Nanobody design against a YdhG-like domain-containing protein

The target is a YdhG-like domain-containing protein from Actinomycetes, possibly a single domain of it: MTTIDELVAGLDDERRETATRLCTLLDSALPEASARVYHGHPVWLDEARPVAGFKPFPRYVTFMIWNAEPIDDTSGTLVPGARMSTVKYAAAEEIDEALVRDWLARSAGVRGA

The starting nanobody, numbered sequentially along its chain, is: QVQLVESGGGLVQAGGSLKVSCAASGRDLNYYDTAWFRQAPGKEREFVSGIHIFGDTYYADSVKGRFTISRDNTKNTVSLQMDSLKPEDTAVYYCAATNNFESDDFTASRFSYWGQGTQVTVSS

A model of the two together, with the target as the first chain:
């Protein structure tokens, strides 16, 4: 029902700037994915499999990557989890696009198994 | 694709506790919404509790405060701890999963993968 554009437009200025940059980055990095809002989260799906997404909160945007295997992140920026890794961005300037693309490439290189 | 097998059902006295578990194989549950449904004789299958892929948990009003759903990603299981059991909780409990993200409701028709069910009987 709610589109990603509608969700993003409803955010305060700082959250909207961060979310907009993530949308642009994810559309570019995952050109074959379908994107939609699922349960309040913009999510990029590869044939029904979630790949990446984010959730805006009052003071930050949580970015998430679903991964079957741990992502090797020597930067220490990703918070690892059993099923997804996350990072919280308080501002768009905190997003390191090259690093995010590297994380996505590592996660996408081993599709489901 | 994903196969689900429930365990842990049984006979318990009213006021007691029981834990049912659902082991998944073939696919990793972290890519699915998961839920417990139950069906008493002569009644339609009803939602009990669920978890969306983001980890948020949900409960039917009739079980809220008494039941706790949990997911163990390492063991690829989803479990339901049932406390303060009542005779009305008597049913076959089914584990279910879906990767249909066109909607986020816990309607049984949205769920594509089902276990065989485990019987829970609560005596007075």

All structures and outcomes described here are model predictions, and none has been checked by experiment.

Trial 1 makes the substitution Tyr58→His in CDR2 of the starting nanobody, where the tyrosine forms a hydrogen bond with His39 in a target loop. Predicted binding is stronger, and the variant becomes the current lead. His58 has no consistent contact with the target, while the backbone of binder Ile53 gains a hydrogen bond to target Arg83. The tyrosine's bond is evidently dispensable. A small shift in how CDR2 sits may account for the gain, but the contacts at position 58 do not explain it.

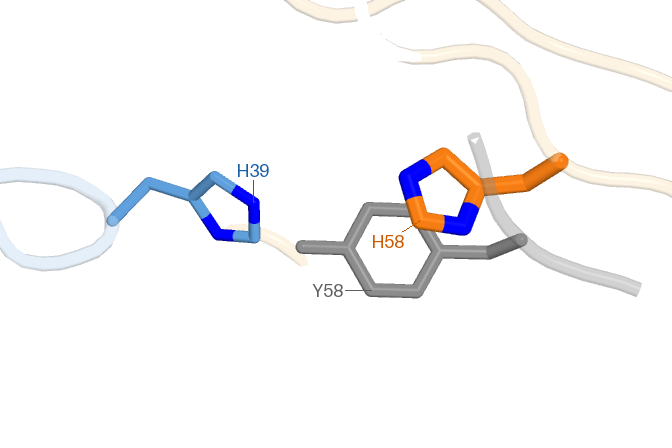
Tyr58→His beside target His39, with the old side chain in gray, the new one in orange and target residues in blue, as in all the close-ups. Here and below, any dashes link polar atoms that lie close in one sampled model; only those that persist from model to model count as bonds in the text.

Trial 2 tests Ser103→Phe in CDR3, at a position that only grazes target Tyr38. The variant has weaker predicted binding than the current lead and is dropped. Phenylalanine makes no more of Tyr38 than serine does, so the added ring finds no useful partner there. The contacts give no clear reason for the loss.

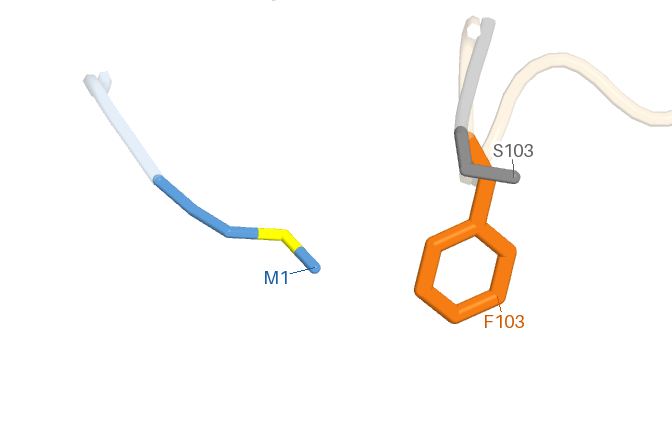
Ser103→Phe, drawn with target Met1.

Trial 3 introduces Phe101→Val, also in CDR3. The phenylalanine rests against Tyr38 and Leu45, both on strands of the target. Predicted binding is much weaker, and Phe101 stays. The variant cannot be placed on the target with confidence, so there are no new contacts to interpret. Valine is hydrophobic but short and branched near the backbone, and it probably cannot cover the surface that a flat ring spans between these target side chains.

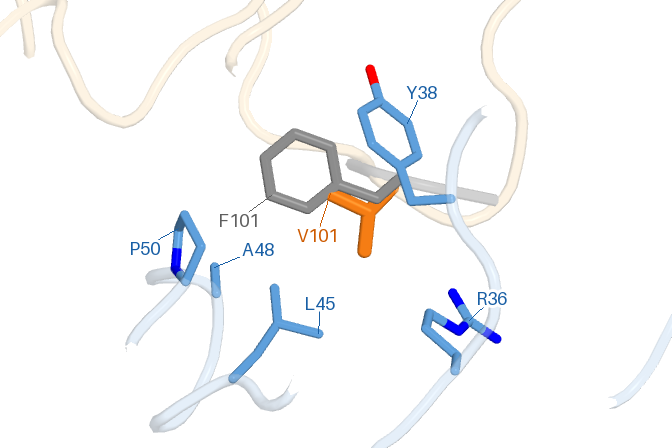
Phe101→Val with target Arg36, Tyr38, Leu45, Ala48 and Pro50.

In trial 4 the substitution is Phe54→Gly. This CDR2 ring lies among target Tyr38, His39, His41, Met64 and Trp66. The result is far weaker predicted binding, with no reliable bound arrangement, and the current lead is unchanged. The surrounding target residues are mostly aromatic, a setting that suits a phenyl ring. Removing the side chain likely leaves that space empty, and glycine may also make the loop more flexible.

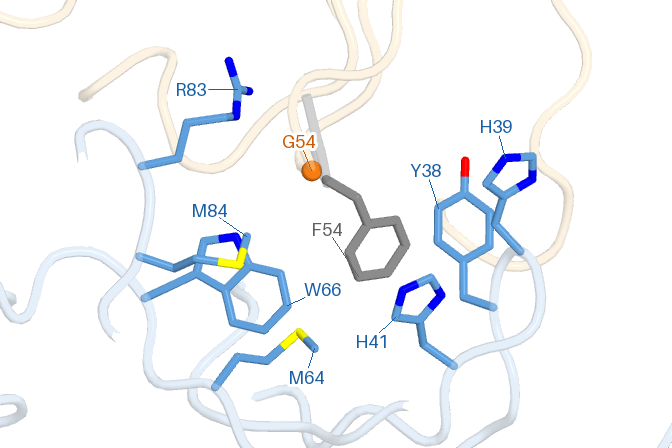
Phe54→Gly, overlaid on the earlier design's pose, with target Tyr38, His39, His41, Met64, Trp66, Arg83 and Met84.

Trial 5 tries Glu102→Gln in CDR3, where the glutamate forms a salt bridge with target Arg36. Predicted binding is essentially unchanged, and the current lead keeps Glu102. Glutamine has a similar shape without the charge, and it makes only marginal contact with Arg36. The salt bridge therefore seems to contribute little, as is common when water competes well for both charged groups.

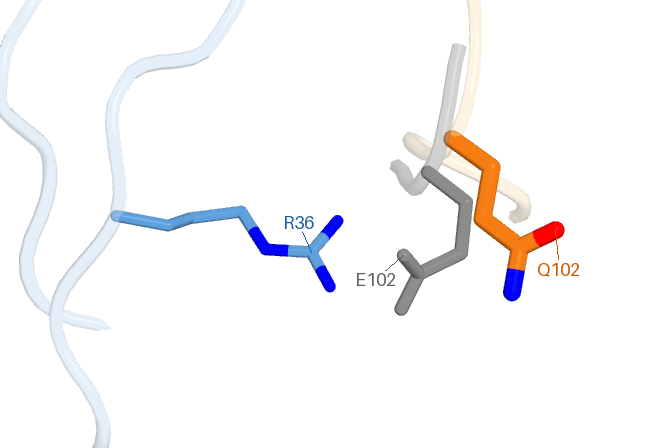
Glu102→Gln next to target Arg36.

Trial 6 combines Tyr31→Arg in CDR1 with Phe54→Leu in CDR2. Tyr31 lies against target Arg49, Pro50 and Trp66 and is hydrogen-bonded to Arg49, while Phe54 occupies the site around target His41, Met64 and Trp66. Together the substitutions make predicted binding much weaker, and neither is kept. The model gives no dependable complex. Arginine would bring a positive charge close to target Arg49, and leucine lacks the flat face of phenylalanine. Either could be responsible, and this trial cannot separate them.

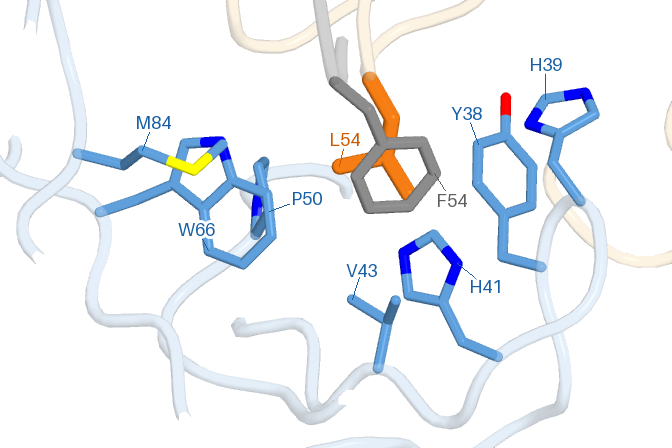
The Phe54→Leu substitution with target Tyr38, His39, His41, Val43, Pro50, Trp66 and Met84.

Trial 7 makes Asp104→Tyr in CDR3. The aspartate sits against target Tyr38 and His39 and forms a hydrogen bond with His39. Predicted binding becomes far weaker, so Asp104 is retained. How the variant would sit on the target is uncertain. The likely explanation is that a compact, charged hydrogen-bond acceptor fits beside the His39 loop, whereas tyrosine is too large to make the same interaction in the same space.

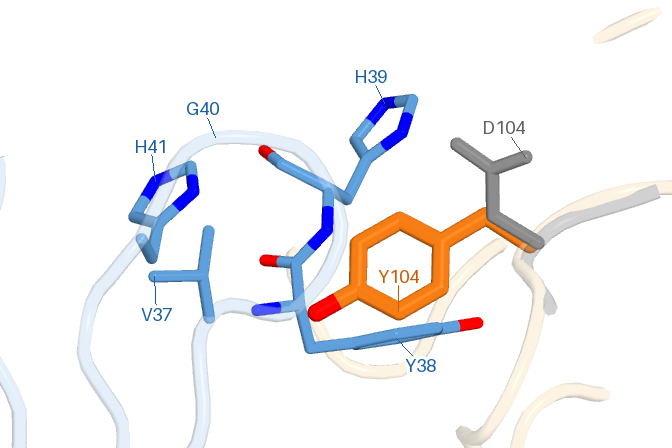
Asp104→Tyr, overlaid on the earlier design's pose, with target Val37, Tyr38, His39, Gly40 and His41.

Trial 8 pairs Tyr31→Glu with Phe54→Val. It replaces the tyrosine that contacts target Arg49, Pro50 and Trp66 and the phenylalanine that contacts target Tyr38, His39, His41, Met64 and Trp66. This pair gives much weaker predicted binding and is discarded. Again, no trustworthy placement emerges. Glutamate could in principle pair with target Arg49, but any such benefit fails to rescue the variant. Loss of aromatic surface is a plausible cause, although the share due to each position is unknown.

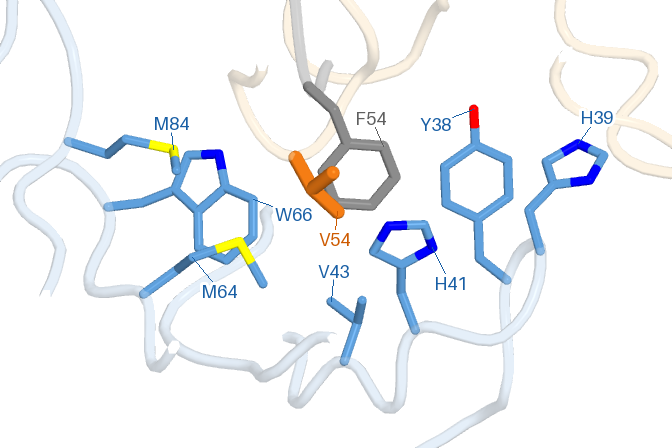
The Phe54→Val substitution with target Tyr38, His39, His41, Val43, Met64, Trp66 and Met84.

Trial 9 turns to CDR1 with Asp33→Ser, at a residue that forms a hydrogen bond with target Tyr38. Predicted binding is far weaker, and the current lead stands. The model no longer settles on a bound position. Serine can form hydrogen bonds too, but it is shorter and uncharged, so it may lack the reach or strength to hold the tyrosine. Compared with Glu102, this acidic residue appears to matter a great deal, which shows why polar contacts have to be judged individually.

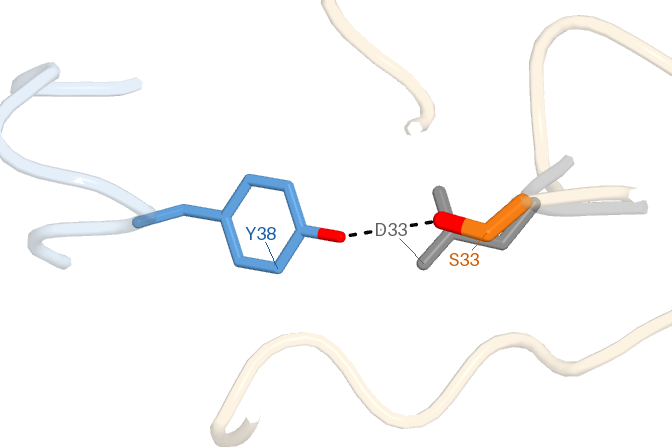
Asp33→Ser beside target Tyr38.

Trial 10 tests Leu29→Pro, at a CDR1 residue that has only slight contact with target Arg83. Much weaker predicted binding follows, without a convincing complex, and Leu29 stays. So small a contact hardly explains so large an effect. Proline restricts the backbone and removes its amide hydrogen, so it may distort the loop that presents binder Asn30, Tyr31 and Asp33 to the target.

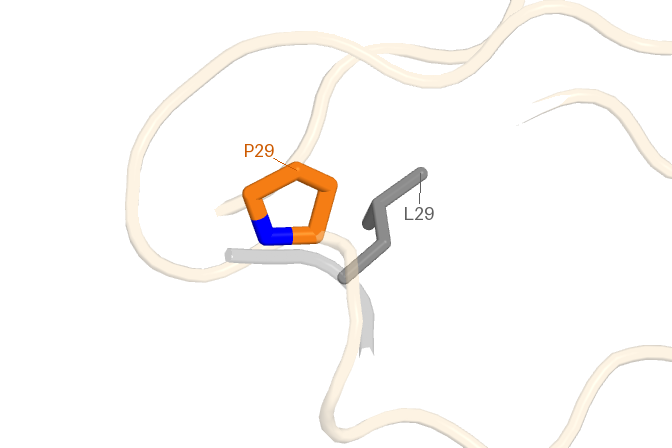
Leu29→Pro, with no target residue near enough to be drawn.

Trial 11 makes Phe54→Tyr, adding a hydroxyl to the ring that lies among target Tyr38, His39, His41, Met64 and Trp66. Predicted binding is much weaker, and the substitution is rejected. The variant's placement is unreliable, which leaves the cause to inference. There may be no room for the hydroxyl, or it may be buried without a hydrogen-bonding partner. Taken with the glycine result, this suggests a site closely matched to phenylalanine, where being aromatic is not enough.

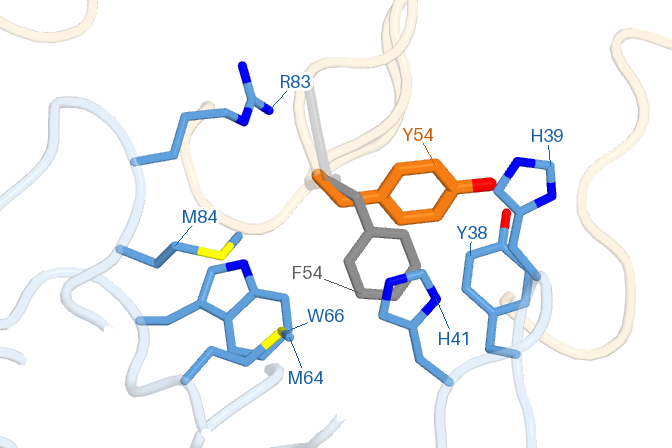
Phe54→Tyr, overlaid on the earlier design's pose, with target Tyr38, His39, His41, Met64, Trp66, Arg83 and Met84.

In trial 12, Phe101→Gln replaces the CDR3 ring that contacts target Tyr38 and Leu45. The variant's predicted binding is far weaker, so the current lead keeps phenylalanine. No well-defined complex is obtained. Glutamine reaches further than valine, but its polar amide is a poor partner for a leucine and an aromatic face. Both results fit a need for a large nonpolar side chain at position 101.

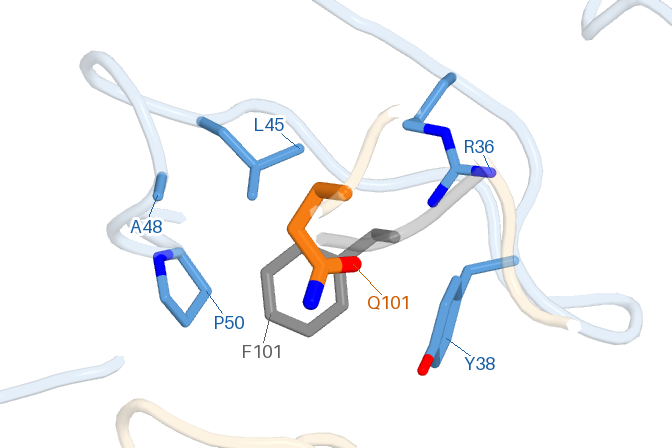
Phe101→Gln with target Arg36, Tyr38, Leu45, Ala48 and Pro50.

Trial 13 makes Tyr31→Phe, removing the hydroxyl from a residue that forms a hydrogen bond with target Arg49 and lies against Arg49, Pro50 and Trp66. Predicted binding is stronger, and this variant takes over as the current lead. Phe31 loses the hydrogen bond but keeps the packing and extends it to target Asn67 and Ala68. Elsewhere, binder Asp28 comes against target Ala68, and binder Phe54 reaches target Val43. The ring seems to be the useful part of this residue, and without the hydroxyl it may settle more closely against the target.

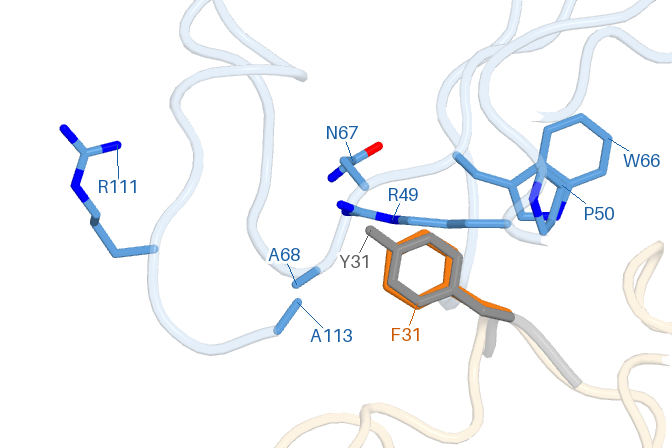
Tyr31→Phe with target Arg49, Pro50, Trp66, Asn67, Ala68, Arg111 and Ala113.

Trial 14 tries Ser103→Leu, at the CDR3 position that just brushes target Tyr38. This makes predicted binding weaker, and serine stays. Leucine's contact with Tyr38 is equally slight. Binder Asn30 gains a hydrogen bond to the backbone of target Arg83, but the backbones of binder Leu29 and Ile53 lose theirs to Arg83, and binder Asp28 leaves target Ala68. These changes lie in other loops, so the substitution may subtly shift the whole nanobody. As with phenylalanine, extra hydrophobic bulk brings no new packing here.

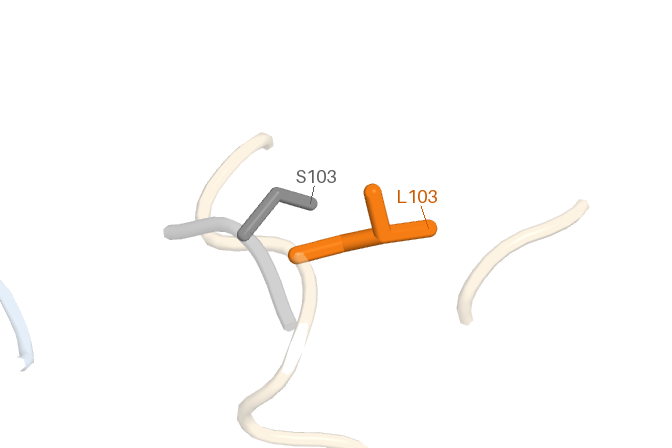
Ser103→Leu, shown without target residues because none is close enough.

Trial 15 combines Asp56→Ser in CDR2 with Ser103→Gly in CDR3. In the current lead, Asp56 forms a hydrogen bond with target His39, and Ser103 is in light contact with target Tyr38. Predicted binding is weaker, and neither substitution is carried forward. Ser56 makes no lasting target contact, and Gly103 still only grazes Tyr38. The contact between binder Asp28 and target Ala68 disappears, as do the backbone hydrogen bonds from binder Leu29 and Ile53 to target Arg83. The lost His39 bond or a more flexible CDR3 could each contribute, and their effects cannot be told apart.

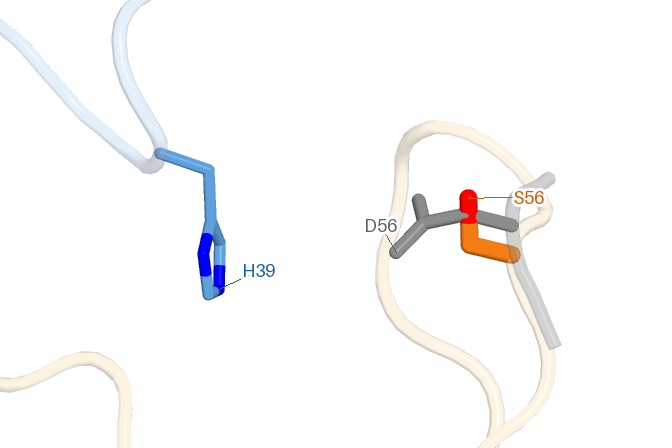
The Asp56→Ser substitution beside target His39.

Trial 16 tests Phe31→Leu, at the CDR1 ring that now contacts target Arg49, Pro50, Trp66, Asn67 and Ala68. Predicted binding turns out much weaker, and Phe31 remains. The model cannot position the variant with any certainty. Since tyrosine and phenylalanine both support a complex and leucine does not, hydrophobicity alone appears insufficient. A flat aromatic face probably suits the neighboring proline, tryptophan and arginine, all of which commonly stack against rings.

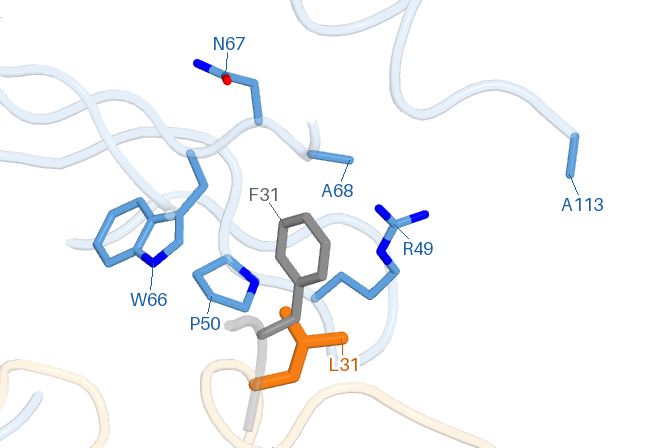
Phe31→Leu with target Arg49, Pro50, Trp66, Asn67, Ala68 and Ala113.

Trial 17 introduces Asp28→Thr in CDR1, where the aspartate rests against target Ala68. The variant shows stronger predicted binding and becomes the current lead. Threonine keeps the Ala68 contact, while the backbone hydrogen bonds from binder Leu29 and Ile53 to target Arg83 are lost. A neutral side chain with a methyl group may be a better neighbor for alanine than a carboxylate is, but the contacts themselves do not account for the improvement.

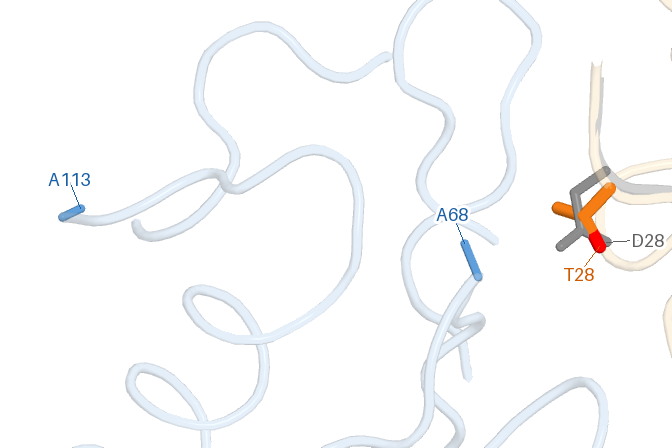
Asp28→Thr with target Ala68 and Ala113.

Trial 18 makes the adjacent CDR2 substitutions Ile51→Asp and His52→Asp. Ile51 has only a glancing contact with target Arg83, and His52 lies against target His39 and forms a hydrogen bond with it. Predicted binding is much stronger, and both substitutions enter the current lead. Asp51 forms a salt bridge with Arg83. Asp52 still lies against His39, without the old hydrogen bond, and its backbone bonds to Arg83. The backbones of binder Leu29, Asn30 and Tyr32 also gain hydrogen bonds to that arginine.

Some contacts are given up: binder Thr28 leaves target Ala68, binder Phe54 leaves target Val43, and binder Asn30 loses a hydrogen bond to the backbone of target Asn67. The gain probably comes from holding Arg83 between CDR1 and CDR2, where added negative charge could also offset the nearby positive charge of binder Arg71. Neither aspartate is tested alone, so the credit belongs to the pair.

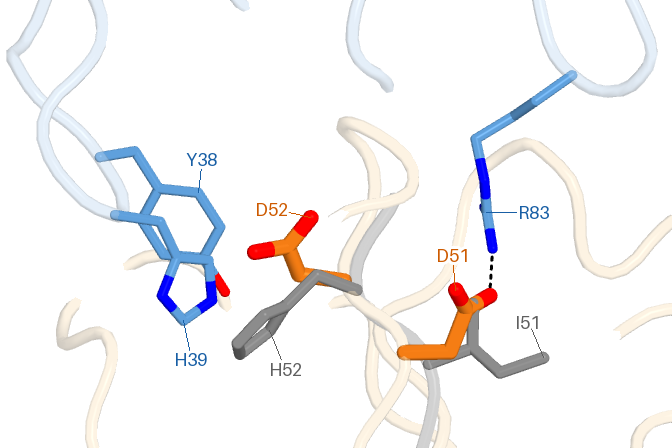
Ile51→Asp and His52→Asp with target Tyr38, His39 and Arg83.

The best design overall is the trial 18 variant, which carries Asp28→Thr, Tyr31→Phe, Ile51→Asp, His52→Asp and Tyr58→His. Its predicted binding is much stronger than that of the starting nanobody, and its interface is modelled with confidence.

Its sequence is: QVQLVESGGGLVQAGGSLKVSCAASGRTLNFYDTAWFRQAPGKEREFVSGDDIFGDTHYADSVKGRFTISRDNTKNTVSLQMDSLKPEDTAVYYCAATNNFESDDFTASRFSYWGQGTQVTVSS

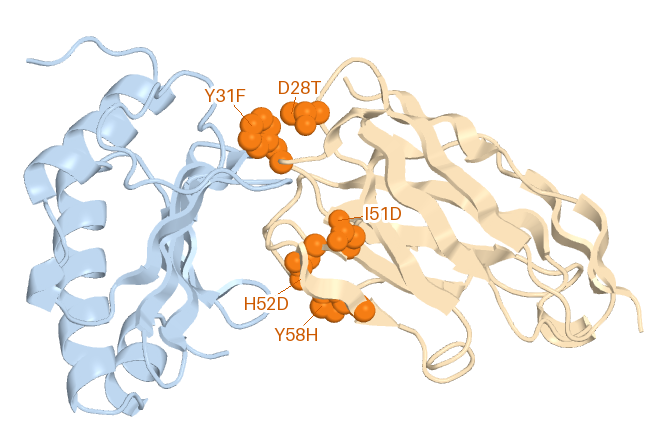
The whole final complex, with the target in pale blue, the nanobody in pale orange and the side chains that differ from the start as orange spheres.

For this target, the predictions favor a binder that sets aromatic rings against the surface around target Tyr38, Pro50 and Trp66. Binder position 54 calls for phenylalanine among target Tyr38, His39, His41, Met64 and Trp66. Position 31 needs a ring against target Arg49, Pro50 and Trp66, with phenylalanine preferred to tyrosine. Position 101 needs a large nonpolar side chain, such as phenylalanine, against target Tyr38 and Leu45.

Around those rings, the predictions favor short acidic side chains: binder Asp33 and Asp104 at target Tyr38 and His39, and the Asp51 and Asp52 pair near target Arg83, which also bonds to the backbone of CDR1 and CDR2. Threonine is preferred to aspartate at binder position 28, and histidine to tyrosine at 58, for less clear reasons. The salt bridge to target Arg36 appears optional. The changes to avoid are removing any of the key rings, adding a hydroxyl at binder position 54, shortening Asp33 to serine, putting proline at 29, and placing bulky side chains at 103 or 104.